# A minibinder against a RelE/ParE family toxin

Target, a type II toxin-antitoxin system RelE/ParE family toxin from Bacillota (possibly one domain of it): MRVQWRSSAIKSLLELDNWRASLELPSIAGYLKNTIHSYFEQQDFSVYIPGRHVLIRNLPVDLRMVLISVGKSDPYKVFYRIVDNSIEIFLIRHPNQRPL

Starting design, an 88-residue minibinder: SMSRDELFAGAAAGDKEALTALYEELKKLTREEQVAETRRLFKAAGGKSNSEKLAAAKLLGALDNGDPDNPIPSEKTMNAYLDIIASN

Structure prediction before any mutation:
């Protein structure tokens, strides 16, 4: 399936890097983008759909959340849905970022 | 009429009409030229703020899917975009 980055996901990726910069950590946007694409490319959606359903205010009701690790760090929360045989990514969060 | 640089600043400020107008100007260019012009516009605007970074993503996404009202970049476009914002 094709992975599609909604503007909300891109915005959250930029906010994530700003949060990391405030902690004097290097950018992770490139690594995280590659890891997310690899994760979804490895999935067989005819077998099962990964993640759990979540409800987030002002976002679609059919979102799922998966945990995706980059290196040895705590996993990132990636919020997505399947539309027209595409993976739409809406939001990316680190568990230590402030709540939505 | 507004210059491309003025349109990009408007797009960064959230002006959807500025984004659409900039898309209409650039859609006639080759993909290579679109990426190069987006890089130039981003750098000329300052190349630092999240609003400028997001405007560059929306512009390349609109050029990719033909829809400035709902821009969605492909993976190739995400690669080009991340290269643009990292190289400022």
């Amino acid at each position: 399936m094709r992975v599609q980055w909604r503007s909300s996901a891109i915005k959250s990726l930029l906010e994530l890097d700003n949060w990391r910069a405030s902690l004097e950590l290097p950018s992770i946007a490139g690594y995280l983008k590659n890891t997310i694409h690899s994760y979804f490319e490895q999935q067989d959606f005819s077998v099962y759909i990964p993640g759990r359903h979540v409800l987030i205010r002002n976002l679609p009701v059919d979102l799922r959340m998966v945990l995706i690790s980059v290196g040895k760090s705590d996993p990132y929360k990636v919020f997505y849905r399947i539309v027209d045989n595409s993976i739409e990514i809406f939001l990316i969060r680190h568990p230590n970022q402030r709540p939505l | 009429s507004m210059s491309r640089d003025e349109l990009f600043a408007g797009a960064a400020a959230g002006d959807k009409e500025a984004l659409t107008a900039l898309y209409e100007e650039l859609k006639k260019l080759t993909r290579e030229e679109q990426v190069a012009e987006t890089r130039r516009l981003f750098k000329a605007a300052g190349g630092k703020s999240n609003s400028e970074k997001l405007a560059a993503a929306k512009l390349l996404g609109a050029l990719d899917n033909g829809d400035p009202d709902n821009p969605i970049p492909s993976e190739k476009t995400m690669n080009a975009y991340l290269d643009i914002i990292a190289s400022n």

## The site

The site combined a target strand (Val3, Gln4, Trp5), the loop residue Arg6 and two helical stretches. One stretch presented Ser7, Ile10, Lys11, Leu14 and Asn18, and the other Ala29, Lys33, His37 and Glu41. The binder met them with helix 4, helix 5 and the loop between the two. Binder residues named here are numbered 50 or higher, and target residues 41 or lower.

Each mutant was compared with the parent, meaning the best design up to that point. All structures and changes in binding were predicted computationally, and none was confirmed by measurement.

## Helix 5 and the preceding loop

With proline in place of Asn79, the mutant came out far behind in the prediction. Asn79, in helix 5, had hydrogen-bonded to the target's Lys33, and the mutant could not be placed on the target with confidence. Proline cannot make that bond and lacks the backbone NH a helix needs, so both contact and helix may have suffered.

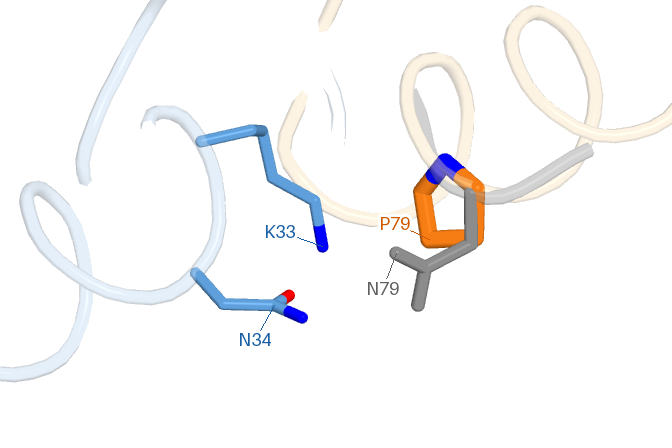
Proline in place of Asn79, laid onto the parent's pose near Lys33 and Asn34, with the old side chain gray, the new one orange and target residues blue. Throughout, dashed lines are the polar contacts of just the one model drawn; the text follows the consensus of the predictions, so the two can differ.

Serine in place of Asn70 gave a large predicted loss. This loop asparagine had only grazed the target's Arg6, yet no reliable complex emerged without it. So slight a contact does not explain the result, though the side chain may have helped shape the loop.

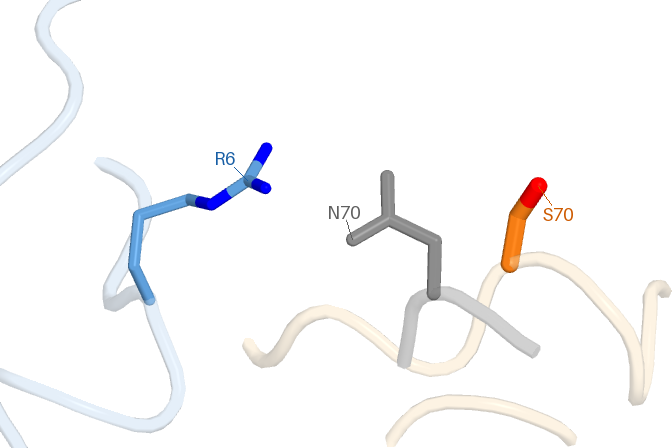
Serine in place of Asn70, with the target's Arg6.

Leucine in place of Glu75 made predicted binding much weaker. From helix 5, the glutamate had formed a salt bridge with the target's Lys33 and had both packed against and hydrogen-bonded to His37. Leucine removed a like charge near Glu41, but the mutant's position became uncertain. This polar patch probably needed a partner able to hydrogen-bond.

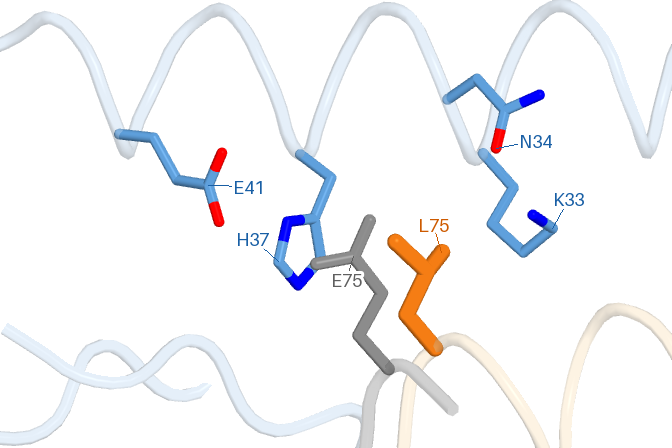
Leucine in place of Glu75, with the target's Lys33, Asn34, His37 and Glu41.

## The surface around the target's Ile10

A mutant with phenylalanine in place of Leu54 and leucine in place of Asn70 was far less likely to bind, by the model. Leu54, in helix 4, had rested on the target's Ile10 and Lys11, while Asn70 had brushed Arg6. No dependable arrangement was found. The ring may have been too bulky, or the loop may have missed its polar residue; the two effects could not be separated.

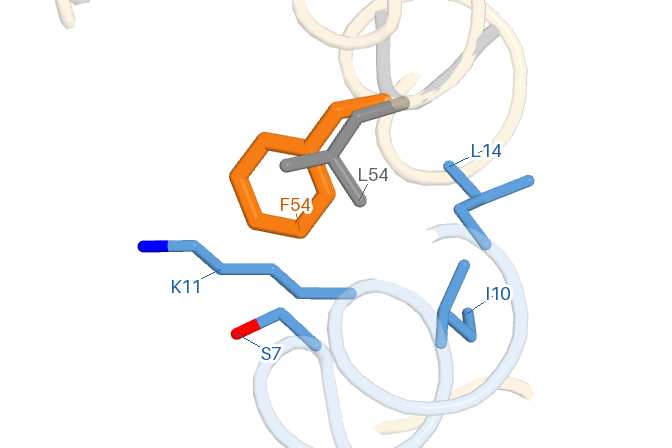
Phenylalanine in place of Leu54, with the target's Ser7, Ile10, Lys11 and Leu14.

Tyrosine in place of Glu75, together with aspartate in place of Met78, came out well behind in the prediction, with no convincing complex. Glu75 had engaged Lys33 and His37, and Met78 had lain against Trp5, Ile10 and Lys33. Burying a carboxylate among largely nonpolar groups would be costly, although the loss of the glutamate could also have been responsible.

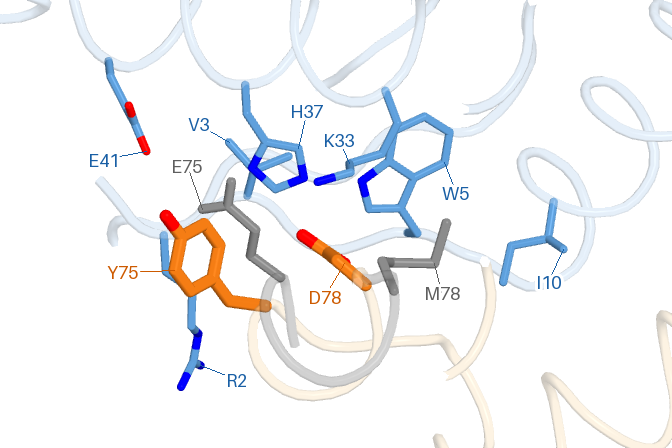
Tyrosine in place of Glu75 and aspartate in place of Met78, laid onto the parent's pose beside the target's Arg2, Val3, Trp5, Ile10, Lys33, His37 and Glu41.

Predicted binding fell sharply with lysine in place of Ala57. The alanine's methyl group had sat directly on the target's Ile10, and the model could not settle on a position for the mutant. A long, charged side chain probably had no room where helix 4 approached so closely.

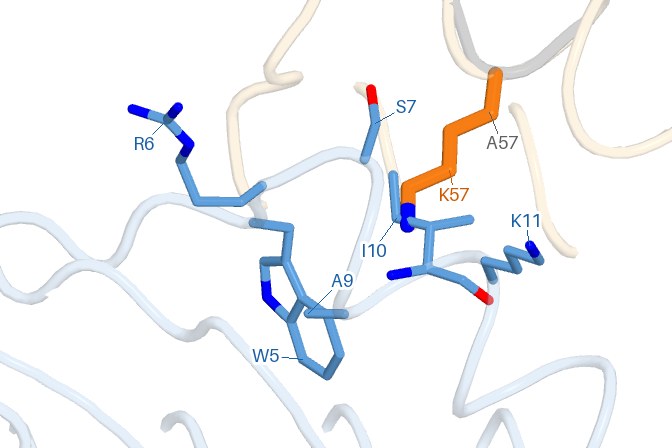
Lysine in place of Ala57, laid onto the parent's pose beside the target's Trp5, Arg6, Ser7, Ala9, Ile10 and Lys11.

## Helix 4 and the neighboring contacts

Glutamine in place of Asn50 produced a predicted gain. The asparagine, in helix 4, had hydrogen-bonded to the target's Asn18. Glutamine instead bonded to the backbone of Leu14 and packed against that residue. Its extra methylene apparently added nonpolar contact while preserving a polar tip. This mutant became the parent.

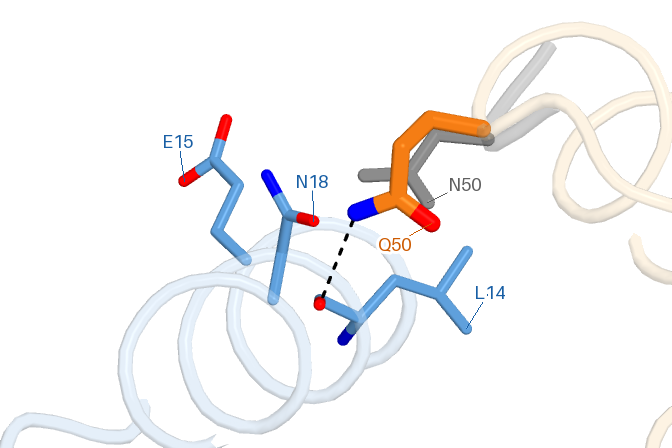
Glutamine in place of Asn50, with the target's Leu14, Glu15 and Asn18.

Leucine in place of Ile72, combined with glutamine in place of Met78, led to a large predicted loss. Ile72 had packed from the loop onto the target's Gln4, and Met78 onto Trp5, Ile10 and Lys33. The mutant had no trustworthy placement. Glutamine is close to methionine in length but more polar, which may have suited that surface poorly, though the altered branching at position 72 could also have mattered.

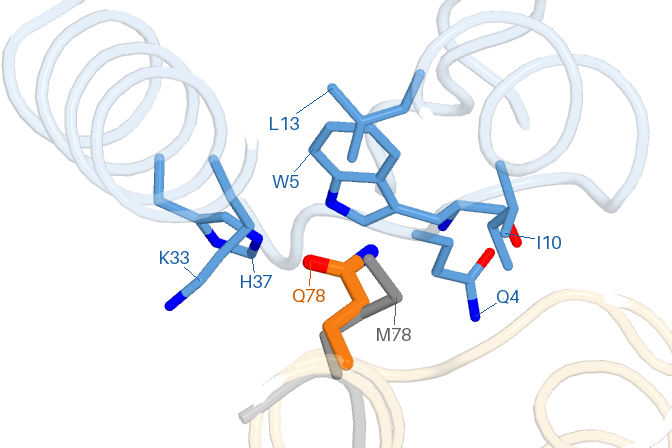
Glutamine in place of Met78, laid onto the parent's pose beside the target's Gln4, Trp5, Ile10, Leu13, Lys33 and His37.

With valine in place of Leu54, the binder was much less likely to bind, by the model. In this parent the leucine lay against the target's Lys11, and the mutant's docking was left unresolved. Valine is shorter and less favorable in a helix, so nonpolar character alone seemed insufficient here.

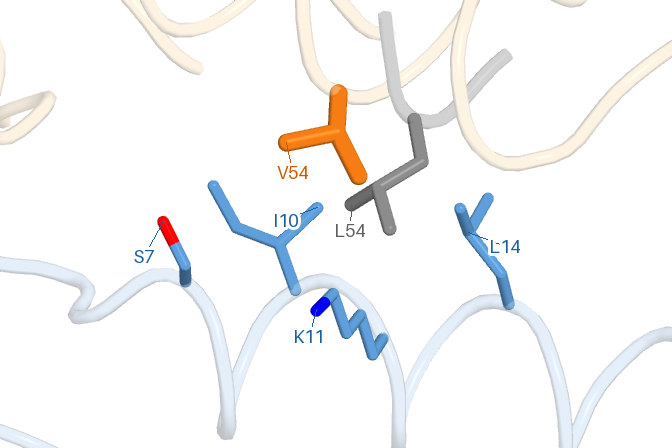
Valine in place of Leu54, with the target's Ser7, Ile10, Lys11 and Leu14.

## The loop and its flanking helices

Alanine in place of Pro71 came out behind in the prediction. The loop proline had only skimmed the target's Trp5 and Ser7, and alanine made no lasting contact. Elsewhere, Gln50 shifted its packing from Leu14 to Lys11 and Pro73 gained a backbone hydrogen bond with Trp5, while Ala57 left Ile10 and Glu75 lost its salt bridge to Lys33. These scattered changes suggested that Pro71 helped set the loop's shape and, through it, the seating of both helices.

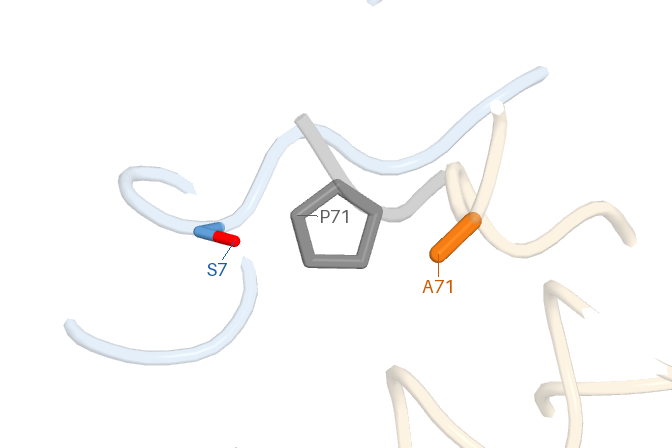
Alanine in place of Pro71, with the target's Ser7.

Predicted binding became much stronger with alanine in place of Pro73 and glutamate in place of Lys76. Pro73 had packed on the target's Ile10, whereas Ala73 formed a backbone-to-backbone hydrogen bond with Trp5. Alanine has the NH that proline lacks and allows more backbone freedom, which may have helped the loop meet the target's strand. Position 76, in helix 5, had no steady contact either way, though its reversed charge could have favored a site bearing lysines and arginine. Neither substitution was tested alone, and both were carried into the new parent.

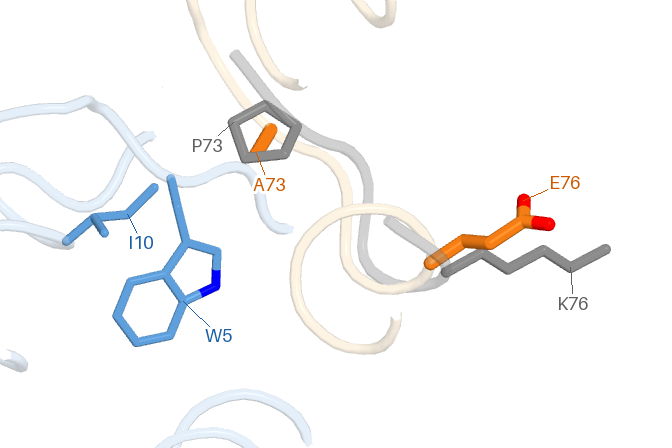
Alanine in place of Pro73 and glutamate in place of Lys76, with the target's Trp5 and Ile10.

Tyrosine in place of Lys53, paired with alanine in place of Leu82, gave a large predicted loss. In helix 4, tyrosine packed on the target's Leu14 as the lysine had. In helix 5, Leu82 had covered Ala29 and Lys33, but alanine scarcely reached Lys33, and the salt bridge from Glu75 to that lysine disappeared. The contacts pointed toward position 82, without clearing the tyrosine.

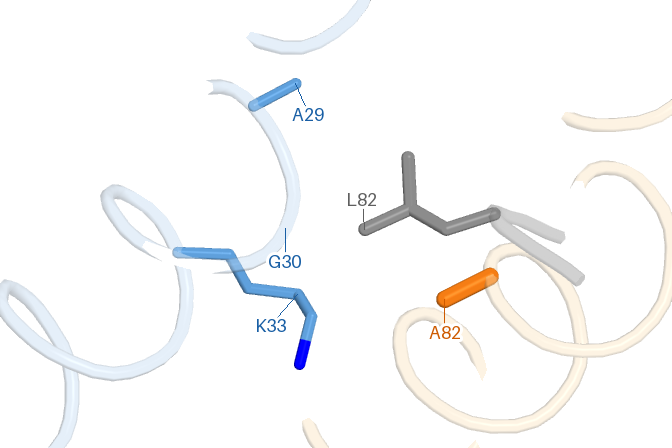
Alanine in place of Leu82, with the target's Ala29, Gly30 and Lys33.

Aspartate in place of Asn70 left predicted binding about the same, and the parent was kept. By now Asn70 hydrogen-bonded to the target's Arg6, and aspartate turned that bond into a salt bridge. The added charge brought no clear benefit. Given the serine result, the shape shared by asparagine and aspartate may have been what mattered.

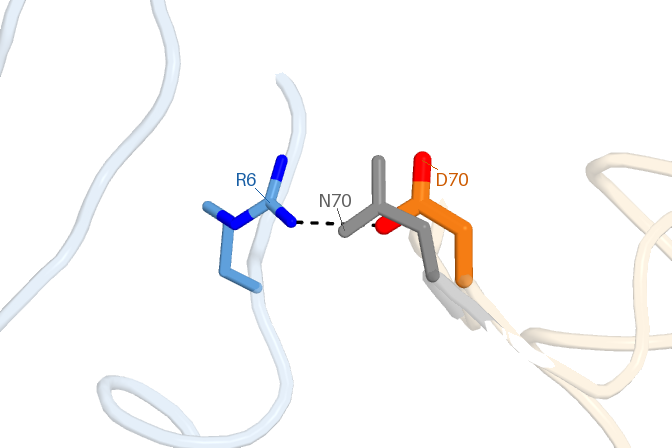
Aspartate in place of Asn70, with the target's Arg6.

## Contacts with the target's Lys33 and His37

Methionine in place of Gln50 and histidine in place of Glu75 together came out level in the prediction, and neither was retained. Gln50 had packed on Leu14 and, in this parent, hydrogen-bonded to Asn18; methionine packed on Leu14 and Glu15. Histidine gave up the Lys33 salt bridge, but packed on Lys33 and His37, hydrogen-bonded to His37 and put no negative charge beside Glu41. A suitable neutral polar residue thus seemed acceptable at position 75, although the two substitutions might have offset each other.

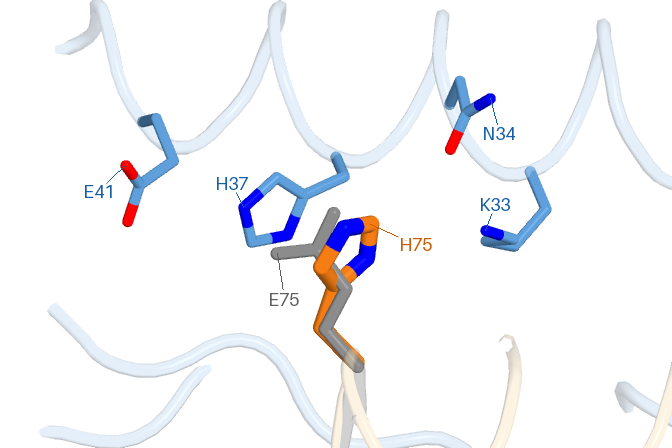
Histidine in place of Glu75, with the target's Lys33, Asn34, His37 and Glu41.

With aspartate in place of Leu82, the binder was about as likely to bind as before, by the model, so the parent stood. Aspartate lost the leucine's contact with Ala29 but still packed on Lys33 and formed a salt bridge with it. Glu75 gave up its own bridge, moved away from Glu41 and packed on the target's Val3, hydrogen-bonding to its backbone. Lys33 apparently accepted either a nonpolar neighbor along its stem or an acid at its tip.

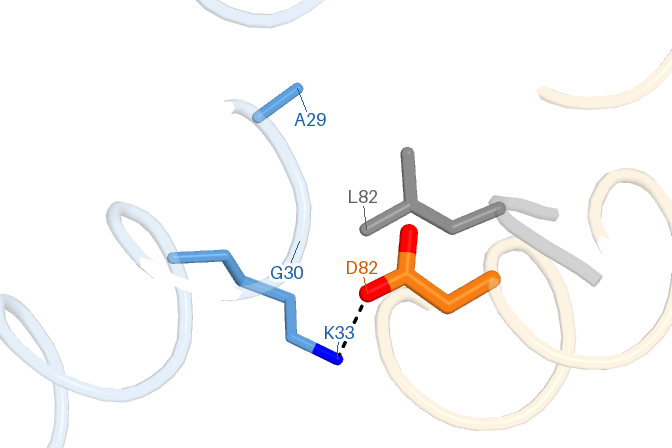
Aspartate in place of Leu82, with the target's Ala29, Gly30 and Lys33.

## The packing faces of helices 4 and 5

Leucine in place of Ala57 made predicted binding far weaker. Both residues packed on the target's Ile10, so the contacts alone did not account for the drop. Taken with the lysine mutant, it suggested a limit on size, with even a nonpolar side chain crowding the interface.

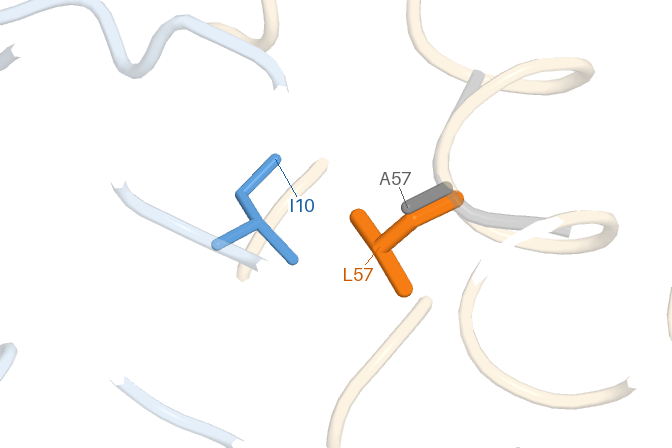
Leucine in place of Ala57, with the target's Ile10.

A large predicted loss followed from lysine in place of Leu54. The leucine had packed against the target's Lys11, and the mutant could not be docked reliably. Lysine would have set one positive charge beside another, and like valine and phenylalanine it lacked the leucine shape that this spot seemed to favor.

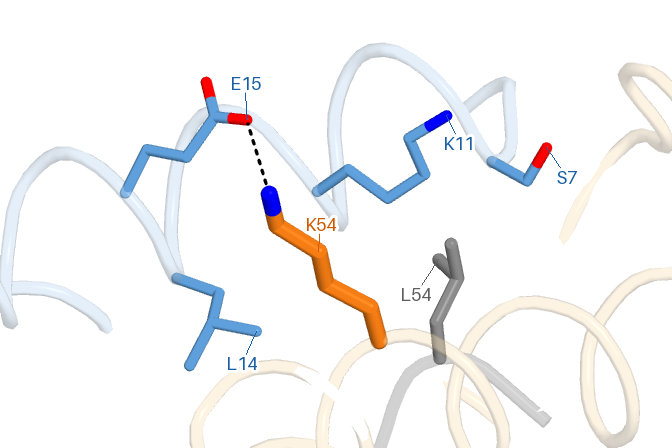
Lysine in place of Leu54, with the target's Ser7, Lys11, Leu14 and Glu15.

The mutant with isoleucine in place of Pro71 and alanine in place of Leu82 came out far behind in the prediction. Isoleucine packed on Ser7, where proline had lightly touched Trp5, Arg6 and Ser7. Ala82 lost Ala29 and hardly met Lys33. Leu54 gained contact with Leu14, while Glu75 left Lys33 and Glu41 for hydrogen bonds to the backbone of Val3. Unlike aspartate, Ala82 offered Lys33 no replacement salt bridge, but a looser loop could equally have contributed.

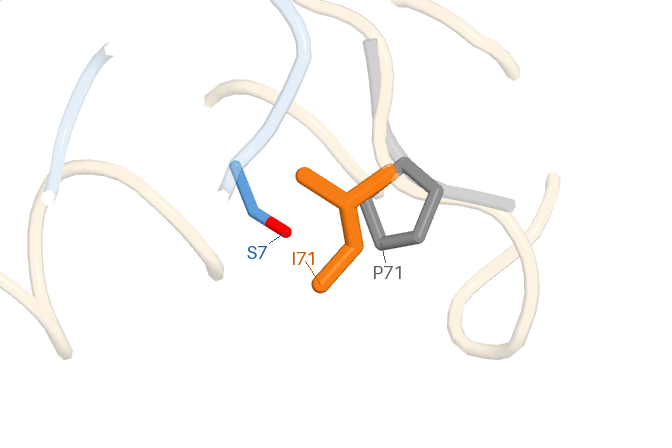
Isoleucine in place of Pro71, with the target's Ser7.

Glutamate in place of Lys53, along with arginine in place of Leu82, left the binder far less likely to bind, by the model. Lys53 had packed on Leu14, and Leu82 on Ala29 and Lys33. Neither new residue held a steady contact, and the binder adopted a different pose. Arginine may have been repelled by Lys33, and glutamate may have covered Leu14 poorly, but their shares were unknown.

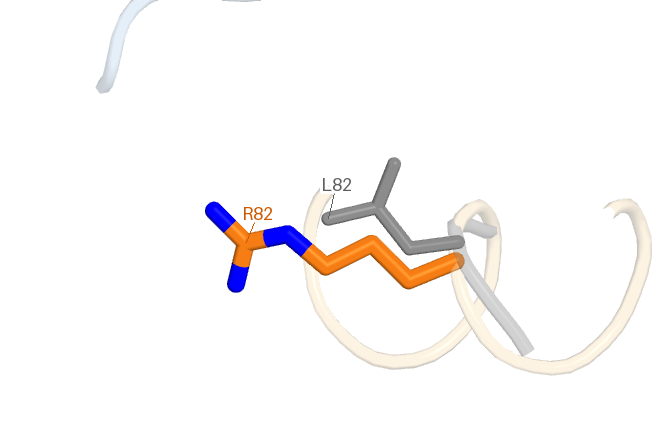
Arginine in place of Leu82, with the parent laid onto the new pose and no target residue close enough to be drawn.

## The interface as a whole

The best design carried glutamine in place of Asn50, alanine in place of Pro73 and glutamate in place of Lys76. It came out far ahead of the starting design in the prediction, with a confidently modelled interface.

Its sequence: SMSRDELFAGAAAGDKEALTALYEELKKLTREEQVAETRRLFKAAGGKSQSEKLAAAKLLGALDNGDPDNPIASEETMNAYLDIIASN

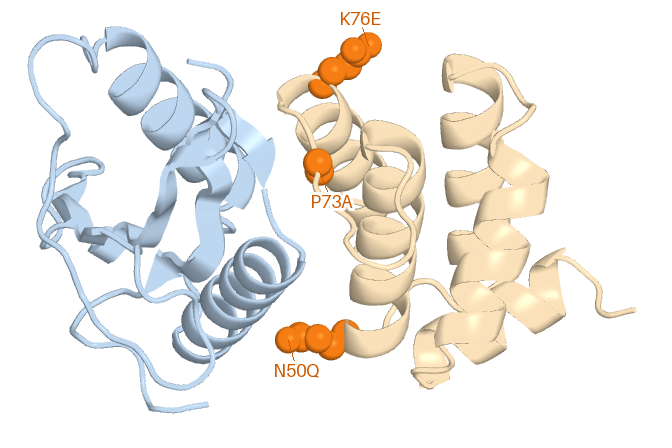
The whole final complex, with the target pale blue, the binder pale orange and the side chains that differ from the start as orange spheres.

The predictions favored close nonpolar packing around the target's Trp5, Ile10, Lys11 and Leu14. The binder supplied it with a small alanine at 57, leucine at 54 and methionine at 78, supported by Lys53 and Tyr81. At position 50, a side chain long enough to lie on Leu14 was preferred to asparagine.

Along the target's strand and Arg6, they favored asparagine or aspartate at 70, proline at 71, and Ala73 with its backbone bond to Trp5, the last tested only together with Glu76. Around Lys33 and His37, they favored a hydrogen-bonding glutamate or possibly histidine at 75, the original asparagine at 79, and leucine or aspartate at 82.

The changes to avoid, by these predictions, were added bulk at 57, valine or lysine at 54, serine at 70, leucine at 75 and proline within helix 5. Polar residues at 78, and alanine or arginine at 82, also looked unfavorable, though they appeared only in double mutants.